The target is the bifunctional enoyl-CoA hydratase/phosphate acetyltransferase from Stappiaceae.

Target sequence: MGLTPDHAPMRVFGRMTQSPRLVGPGFYWQDFSAGDRYRTLARTITEADIIAFVGVTGMTEVLFTDQTFGQGVAARGRVAPAALTYTLIEGIQCQTLIQATGLALLEVDKKVLAPVTAGDTVHAIVEVLEVRQTSKGNRAVVTTRNDIVNQNGEAVITYTAKRLIAGR

Starting nanobody, numbered sequentially: QVQLQESGGGLVQAGGSLRLSCAASGSISSFDSVGWYRQAPGKQREFVAGSHKDYTYYAGSVKGRFTISRDNAKNTVYLQMNSLEPEDTAVYYCNVRLGLVSYWGQGTQVTVSA

Structure prediction before any mutation:
């Protein structure tokens, strides 16, 4: 399987030369098959992450800003917004599975299953459910189930995502 | 309603091994996550080992010594405990989760003598 065209050797004096290889691209739609499973690296969610996210989004409710508040939801510490947890995991996927190959996020169906607090470490288990080539272009809609799991093996968020993914 | 029954606890010398079992009344393959927790006298219940869809997770203090596993045909979760230390003395509880619902066993005592 060859590299992208921008890695193709350049002709010099009648011979091919090697251009630097691009590192970091994720998977093209041809690289995914239904049933494929991936595991992301883990990420500890910190107080700093919560403060930055609340600040940039305006989510300044006491549930996220006062760790003594938490009646039944976050008795053990400062609660992270579920949106932060989801977004951090999406960020890992953007940097990896779909780097340079993700074209659009089309649909997300998300359920929050448990609270996350500062100090929790999460990662995702990603399963490919479907790859459906579009009628035009070299693209496909790839559907994944994504389970965000904490340091204890507990699923805290589950979601399906449909993404338009580039082809080779 | 899921019921869980732990077994396999007992008294063992330091350096020894035990295998805990947790039998479930429902199909174990239907649970998102399964795990083991423990509680020593006067302490909070703490995480020991867990599993989510074939991935395993361990508390730092047991990593490399304990192994969680499942037998879906027997609807049973196991905890293999090797190189036991006196600090592992506790009541061990099985836990399973399906969505928002969590089920706990009654616990089994593990005592590790010096």
């Amino acid at each position: 399987m060859g590299l992208t065209p921008d890695h193709a050797p350049m002709r010099v004096f009648g011979r091919m030369t090697q251009s630097p290889r691009l590192v970091g691209p994720g998977f093209y739609w041809q690289d995914f098959s239904a049933g494929d499973r991936y595991r992301t690296l883990a990420r500890t969610i910190t107080e700093a992450d919560i403060i930055a996210f609340v600040g940039v989004t305006g989510m300044t409710e006491v549930l996220f800003t006062d760790q003594t508040f938490g009646q039944g939801v976050a008795a053990r510490g400062r609660v992270a917004p579920a949106a932060l947890t989801y977004t951090l995991i999406e960020g890992i996927q953007c940097q990896t599975l779909i780097q340079a190959t993700g074209l659009a996020l089309l649909e997300v169906d998300k359920k929050v299953l448990a609270p996350v607090t500062a100090g929790d470490t999460v990662h995702a288990i990603v399963e490919v459910l479907e790859v459906r080539q579009t009628s035009k272009g070299n693209r496909a809609v790839v559907t994944t189930r994504n389970d965000i799991v904490n340091q204890n093996g507990e699923a805290v968020i589950t979601y399906t995502a449909k993404r338009l993914i580039a082809g080779r | 309603q899921v019921q869980l029954q732990e077994s396999g606890g007992g008294l063992v010398q330091a350096g020894g091994s035990l295998r805990l079992s947790c039998a479930a009344s429902g199909s174990i393959s239907s649970f998102d996550s399964v795990g083991w927790y423990r509680q020593a006298p006067g302490k909070q219940r703490e995480f020991v080992a867990g599993s989510h869809k074939d991935y395993t997770y361990y508390a730092g203090s047991v990593k490399g010594r304990f192994t969680i596993s499942r037998d879906n045909a027997k609807n049973t979760v196991y905890l293999q405990m090797n190189s036991l230390e006196p600090e592992d003395t506790a009541v061990y509880y099985c836990n399973v989760r399906l969505g928002l619902v969590s089920y706990w066993g009654q616990g089994t005592q593990v005592t590790v003598s010096a």

All structures and effects on binding described here are computed predictions, not laboratory measurements.

## Mutant 1: Asp54Thr

Asp54, in the binder's CDR2, forms a salt bridge with target Arg37. With threonine in its place, the mutant scores far below the starting design, which remains the reference, the best design so far. No reliable binding mode emerges, probably because a neutral side chain cannot replace the charge pairing.

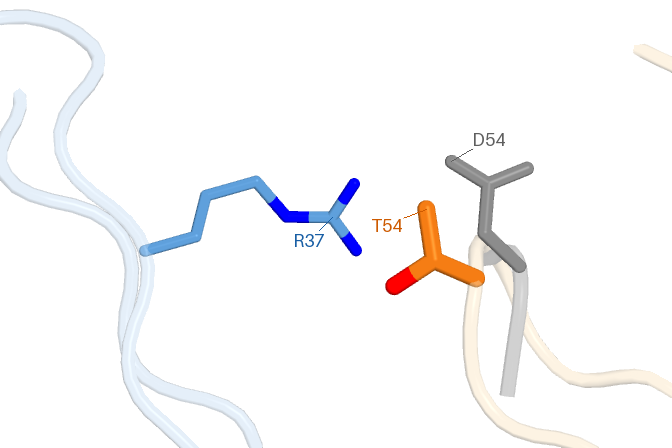
Asp54Thr laid onto the reference pose beside target Arg37, with the old side chain gray, the new one orange and target residues blue. Dashes in these pictures mark polar contacts in a single prediction; the discussion ignores those that don't recur across predictions.

## Mutant 2: Tyr55Phe

This edit removes the hydroxyl from a CDR2 tyrosine that rests against target Arg39. Predicted affinity is much lower, and the binder's placement becomes uncertain. The hydroxyl seems to matter, although the starting contacts do not show why.

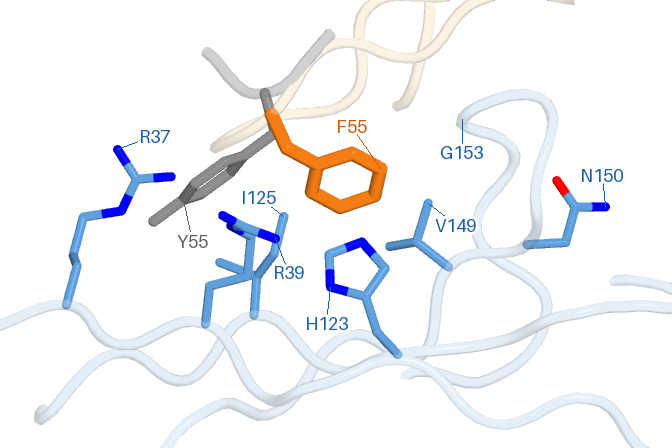
Tyr55Phe on the reference pose, near target Arg39, His123 and Ile125.

## Mutant 3: Arg97Gly

Arg97 in CDR3 lies against target Glu154 and forms a salt bridge with it. Glycine here is predicted to destabilize the complex severely. No dependable pose remains, plausibly because packing and charge disappear together.

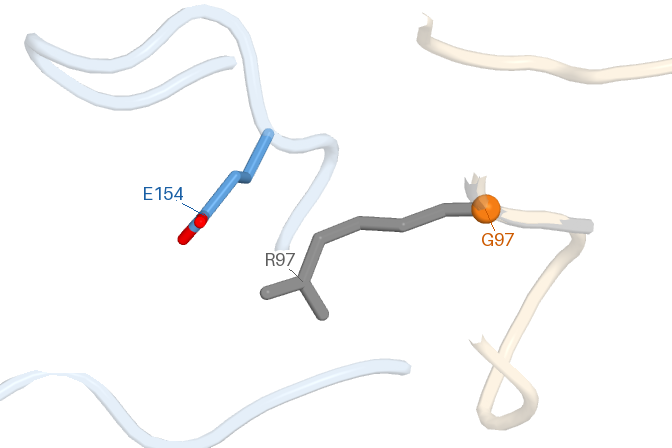
Arg97Gly on the reference pose, beside target Glu154.

## Mutant 4: Tyr57Trp

Tyr57 in CDR2 hydrogen-bonds to target His123 and also contacts Val149, Gln151, Asn152 and Gly153. The tryptophan mutant scores far below the reference. It has no well-defined pose, suggesting that a larger ring without the hydroxyl fits this patch poorly.

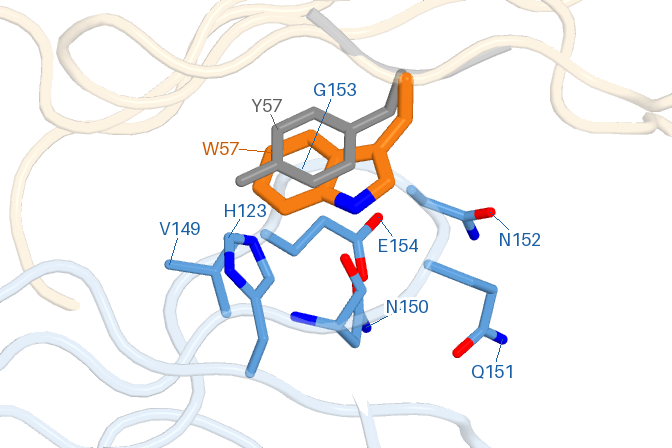
Tyr57Trp on the reference pose, with target His123 and Val149 through Glu154.

## Mutant 5: Ser51Leu

Ser51 in CDR2 only grazes target Gly153. Leucine is predicted to strengthen binding, and this mutant becomes the reference.

Leu51 makes just as little contact, while binder His52 stops packing against target Ile125 and binder Tyr57 leaves target Gln151. These changes do not explain the gain. Leucine may improve packing within the nanobody and so support CDR2.

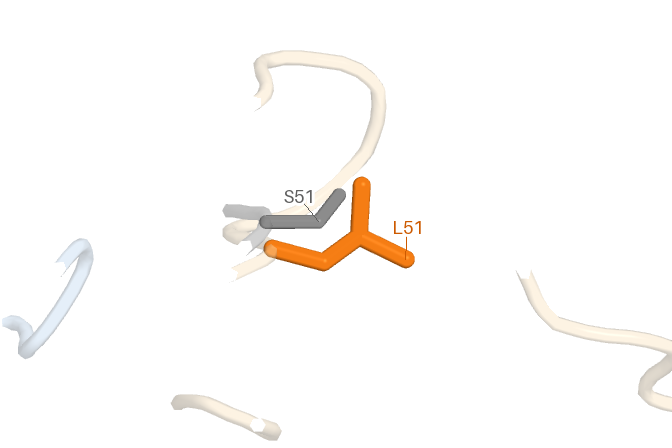
Ser51Leu, with no target residue near enough to draw.

## Mutant 6: Ser33Ala

In the new reference, Ser33 of CDR1 hydrogen-bonds to the target backbone at Gly153 and Ala155. Alanine leaves predicted affinity about the same and is not kept.

Ala33 sits against target Glu154. Binder Asp32 gains a hydrogen bond to the target backbone at Ala155, as does binder Arg97 at Leu113 and Ala155, while binder Leu100 loses contact with target Leu113. The gains and losses appear to cancel.

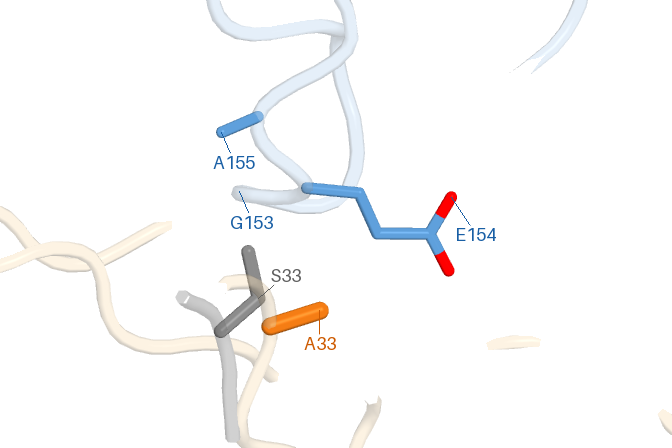
Ser33Ala beside target Gly153, Glu154 and Ala155.

## Mutant 7: Tyr55Arg

Binder Tyr55 now hydrogen-bonds to target Arg39 and nestles against Arg39, His123 and Ile125. Arginine is predicted to weaken binding sharply, and no trustworthy pose is found. Likely causes are the missing ring and a positive charge placed next to the target's own arginine.

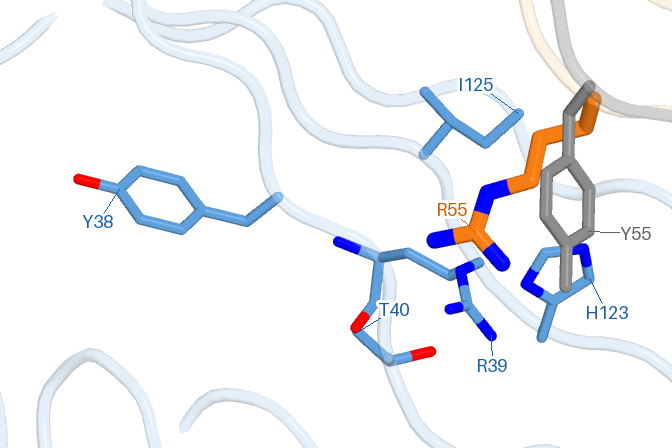
Tyr55Arg on the reference pose, near target Arg39, His123 and Ile125.

## Mutant 8: Tyr57Asn

Asparagine replaces the binder tyrosine that hydrogen-bonds to target His123 and covers Val149, Asn152 and Gly153. Predicted affinity is far lower, with no clear docking arrangement. Asparagine can form hydrogen bonds but is probably too short to span this surface.

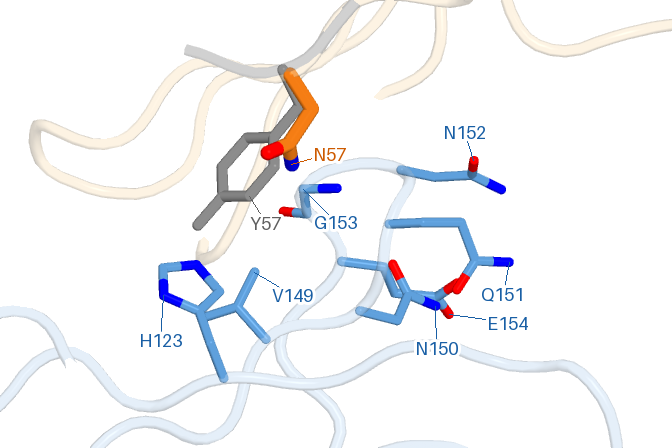
Tyr57Asn on the reference pose, with target His123 and Val149 through Glu154.

## Mutant 9: Leu51Asn

Binder Leu51, in marginal contact with target Gly153, gives way to a polar residue of similar size. The mutant scores far below the reference and cannot be placed reliably. So large an effect with so little contact suggests that this position acts through the nanobody's own structure, where a hydrophobic side chain may fit better.

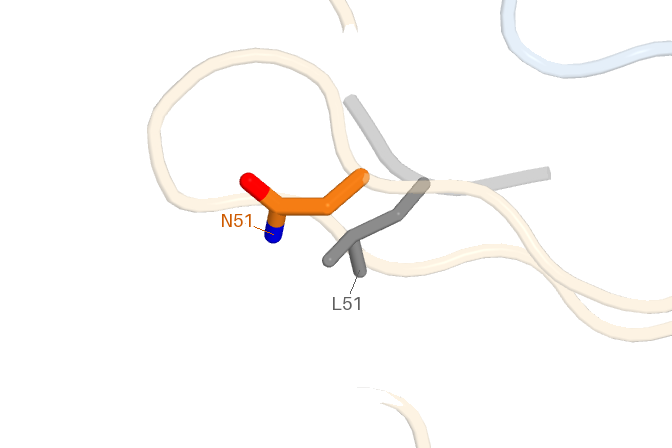
Leu51Asn, with no target residue within drawing range.

## Mutant 10: Arg97Leu

This edit makes binder Arg97, which packs and pairs its charge with target Glu154, purely hydrophobic. It is predicted to destabilize the complex greatly, leaving no convincing pose. Aliphatic bulk is apparently a poor partner for the target's carboxylate.

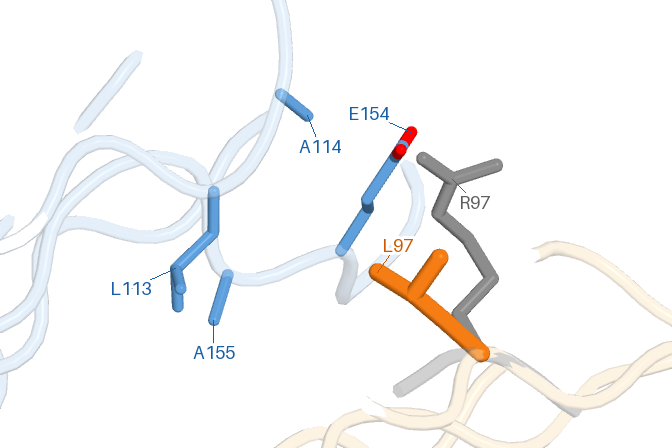
Arg97Leu on the reference pose, near target Leu113, Glu154 and Ala155.

## Mutant 11: Tyr57His

Histidine puts a smaller ring where binder Tyr57 meets target His123, Val149, Asn152 and Gly153. Predicted affinity is much lower. The nanobody adopts a different pose, with His57 against target Ala155. Together with the tryptophan and asparagine results, this suggests that the site needs tyrosine's particular combination of ring, reach and hydroxyl.

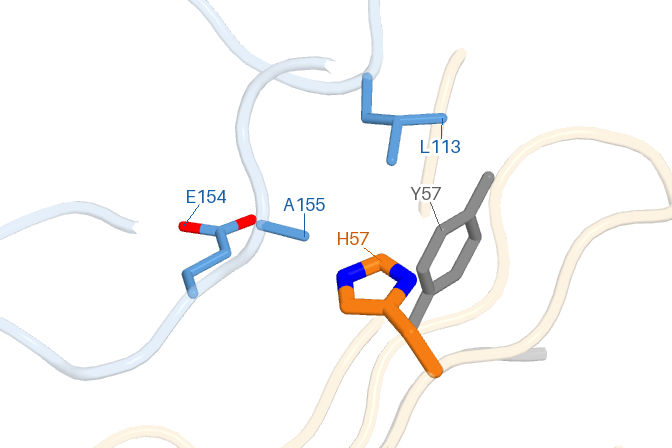
Tyr57His, with the reference binder laid onto the new pose near target Leu113, Glu154 and Ala155.

## Mutant 12: His52Tyr

His52 in CDR2 hydrogen-bonds to target Asp147 and lies against Asp147 and Val149. With tyrosine here, the mutant scores above the reference and replaces it.

Tyr52 keeps those interactions and also reaches target Ile125, Gly153 and Ala155, while binder Tyr57 regains target Gln151. The larger side chain probably helps by covering more surface without giving up the hydrogen bond.

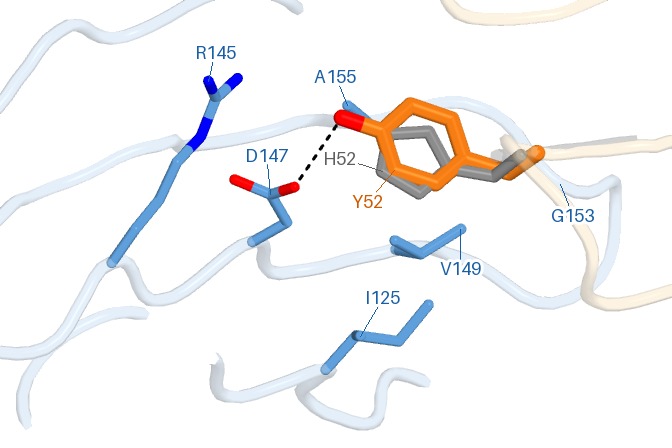
His52Tyr among target Ile125, Asp147, Val149, Gly153 and Ala155.

## Mutant 13: Tyr55Gly

Binder Tyr55, here resting on target Arg39 and Ile125, loses its whole side chain. The edit is predicted to weaken binding severely, and the pose becomes uncertain. Lost packing and a looser loop may both contribute, though the phenylalanine result implies that a ring alone would not suffice.

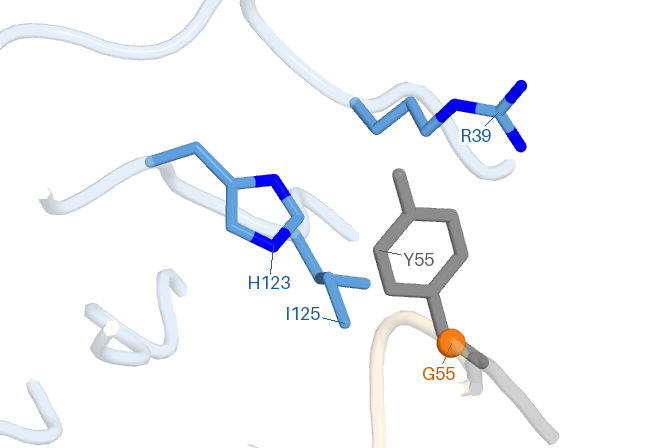
Tyr55Gly on the reference pose, near target Arg39, His123 and Ile125.

## Mutant 14: Tyr52Pro

Proline replaces binder Tyr52, which hydrogen-bonds to target Asp147 and covers the surface around Val149. The mutant scores far below the reference, without a credible pose. Proline cannot donate that hydrogen bond, lacks the aromatic surface and may also distort CDR2.

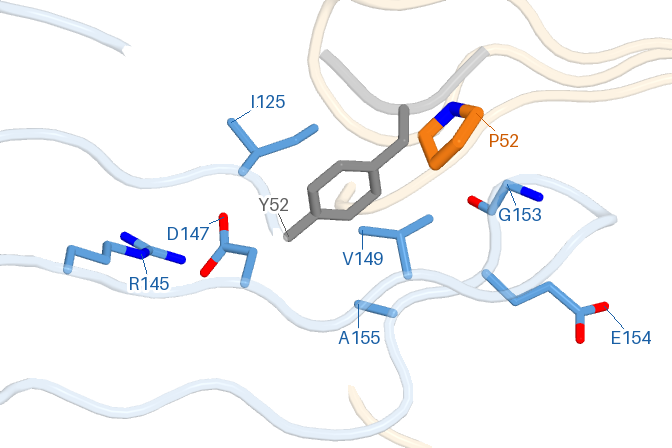
Tyr52Pro on the reference pose, near target Ile125, Asp147, Val149 and Ala155.

## Mutant 15: Ser33Gly

Binder Ser33 at this stage hydrogen-bonds to the backbone of target Gly153. With glycine, predicted affinity is higher, and the edit is carried into the reference.

Gly33 has no persistent contact with the target, so direct interactions do not explain the gain. Removing the side chain may relieve crowding or let CDR1 settle differently. The neutral alanine result also suggests that the hydroxyl is dispensable.

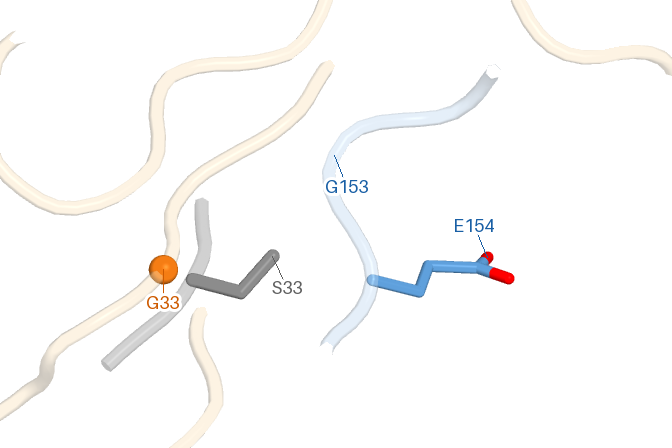
Ser33Gly beside target Gly153 and Glu154.

## Mutant 16: Arg97Tyr

In this reference, binder Arg97 leans on target Glu154 without a salt bridge. The tyrosine mutant scores below the reference and is set aside.

Tyr97 keeps that packing and adds a hydrogen bond to the backbone of target Gly153. This may explain a milder loss than with glycine or leucine, although those edits have different backgrounds. A positive charge probably still suits the nearby glutamate better.

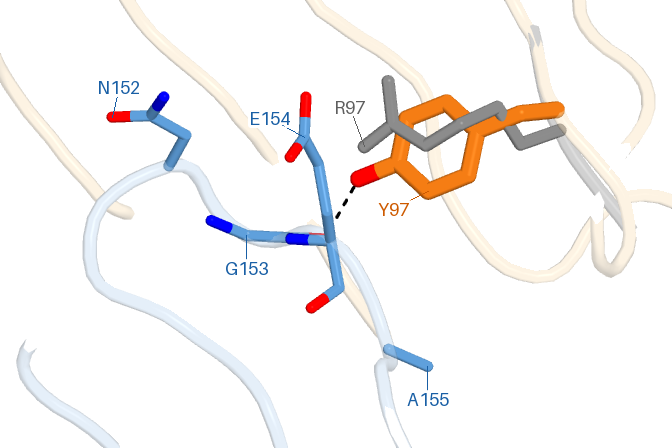
Arg97Tyr beside target Asn152 through Ala155.

## Mutant 17: Tyr52Val

Binder Tyr52 now hydrogen-bonds to target Asp147 and also touches Val149 and Ala155. Valine is predicted to destabilize the complex greatly.

The pose shifts: Val52 meets target Leu113 and Thr158 and makes a backbone hydrogen bond to Arg145. Binder Phe47 gains contact with target Gly153, while binder Arg97 leaves target Glu154. A short, nonpolar side chain seems unable to anchor CDR2 at Asp147.

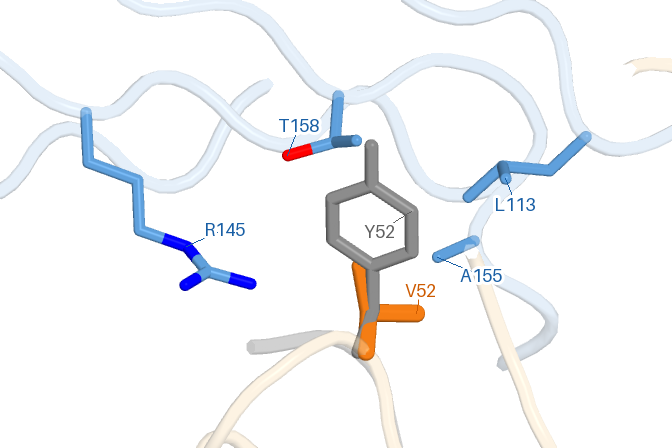
Tyr52Val, with the reference binder laid onto the new pose near target Leu113, Arg145, Ala155 and Thr158.

## What the predictions favor

The best design combines Ser33Gly, Ser51Leu and His52Tyr. It scores far above the starting nanobody, and its interface is predicted with confidence.

Final sequence: QVQLQESGGGLVQAGGSLRLSCAASGSISSFDGVGWYRQAPGKQREFVAGLYKDYTYYAGSVKGRFTISRDNAKNTVYLQMNSLEPEDTAVYYCNVRLGLVSYWGQGTQVTVSA

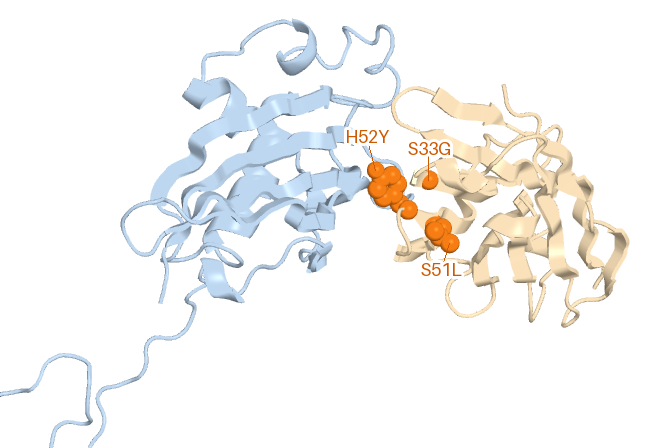
The final complex, with the target pale blue, the binder pale orange and the side chains that differ from the start as orange spheres.

The predictions favor an interface carried mainly by CDR2 tyrosines. Binder Tyr52 hydrogen-bonds to target Asp147, Tyr55 lies against target Arg39 and His123, and Tyr57 hydrogen-bonds to His123 while covering Val149 and the neighboring target loop. Complementary charges are also preferred, with binder Asp54 facing target Arg37 and binder Arg97 beside target Glu154. Binder Tyr37, Phe47, Lys53 and Leu100 contact the target too, but no mutant tests them.

Where direct contact is slight, the predictions favor glycine at binder position 33 and hydrophobic leucine over serine or asparagine at 51. They argue against removing the charge at 54 or 97, shrinking the aromatic residue at 52, or replacing the tyrosines at 55 and 57, even with other aromatic residues.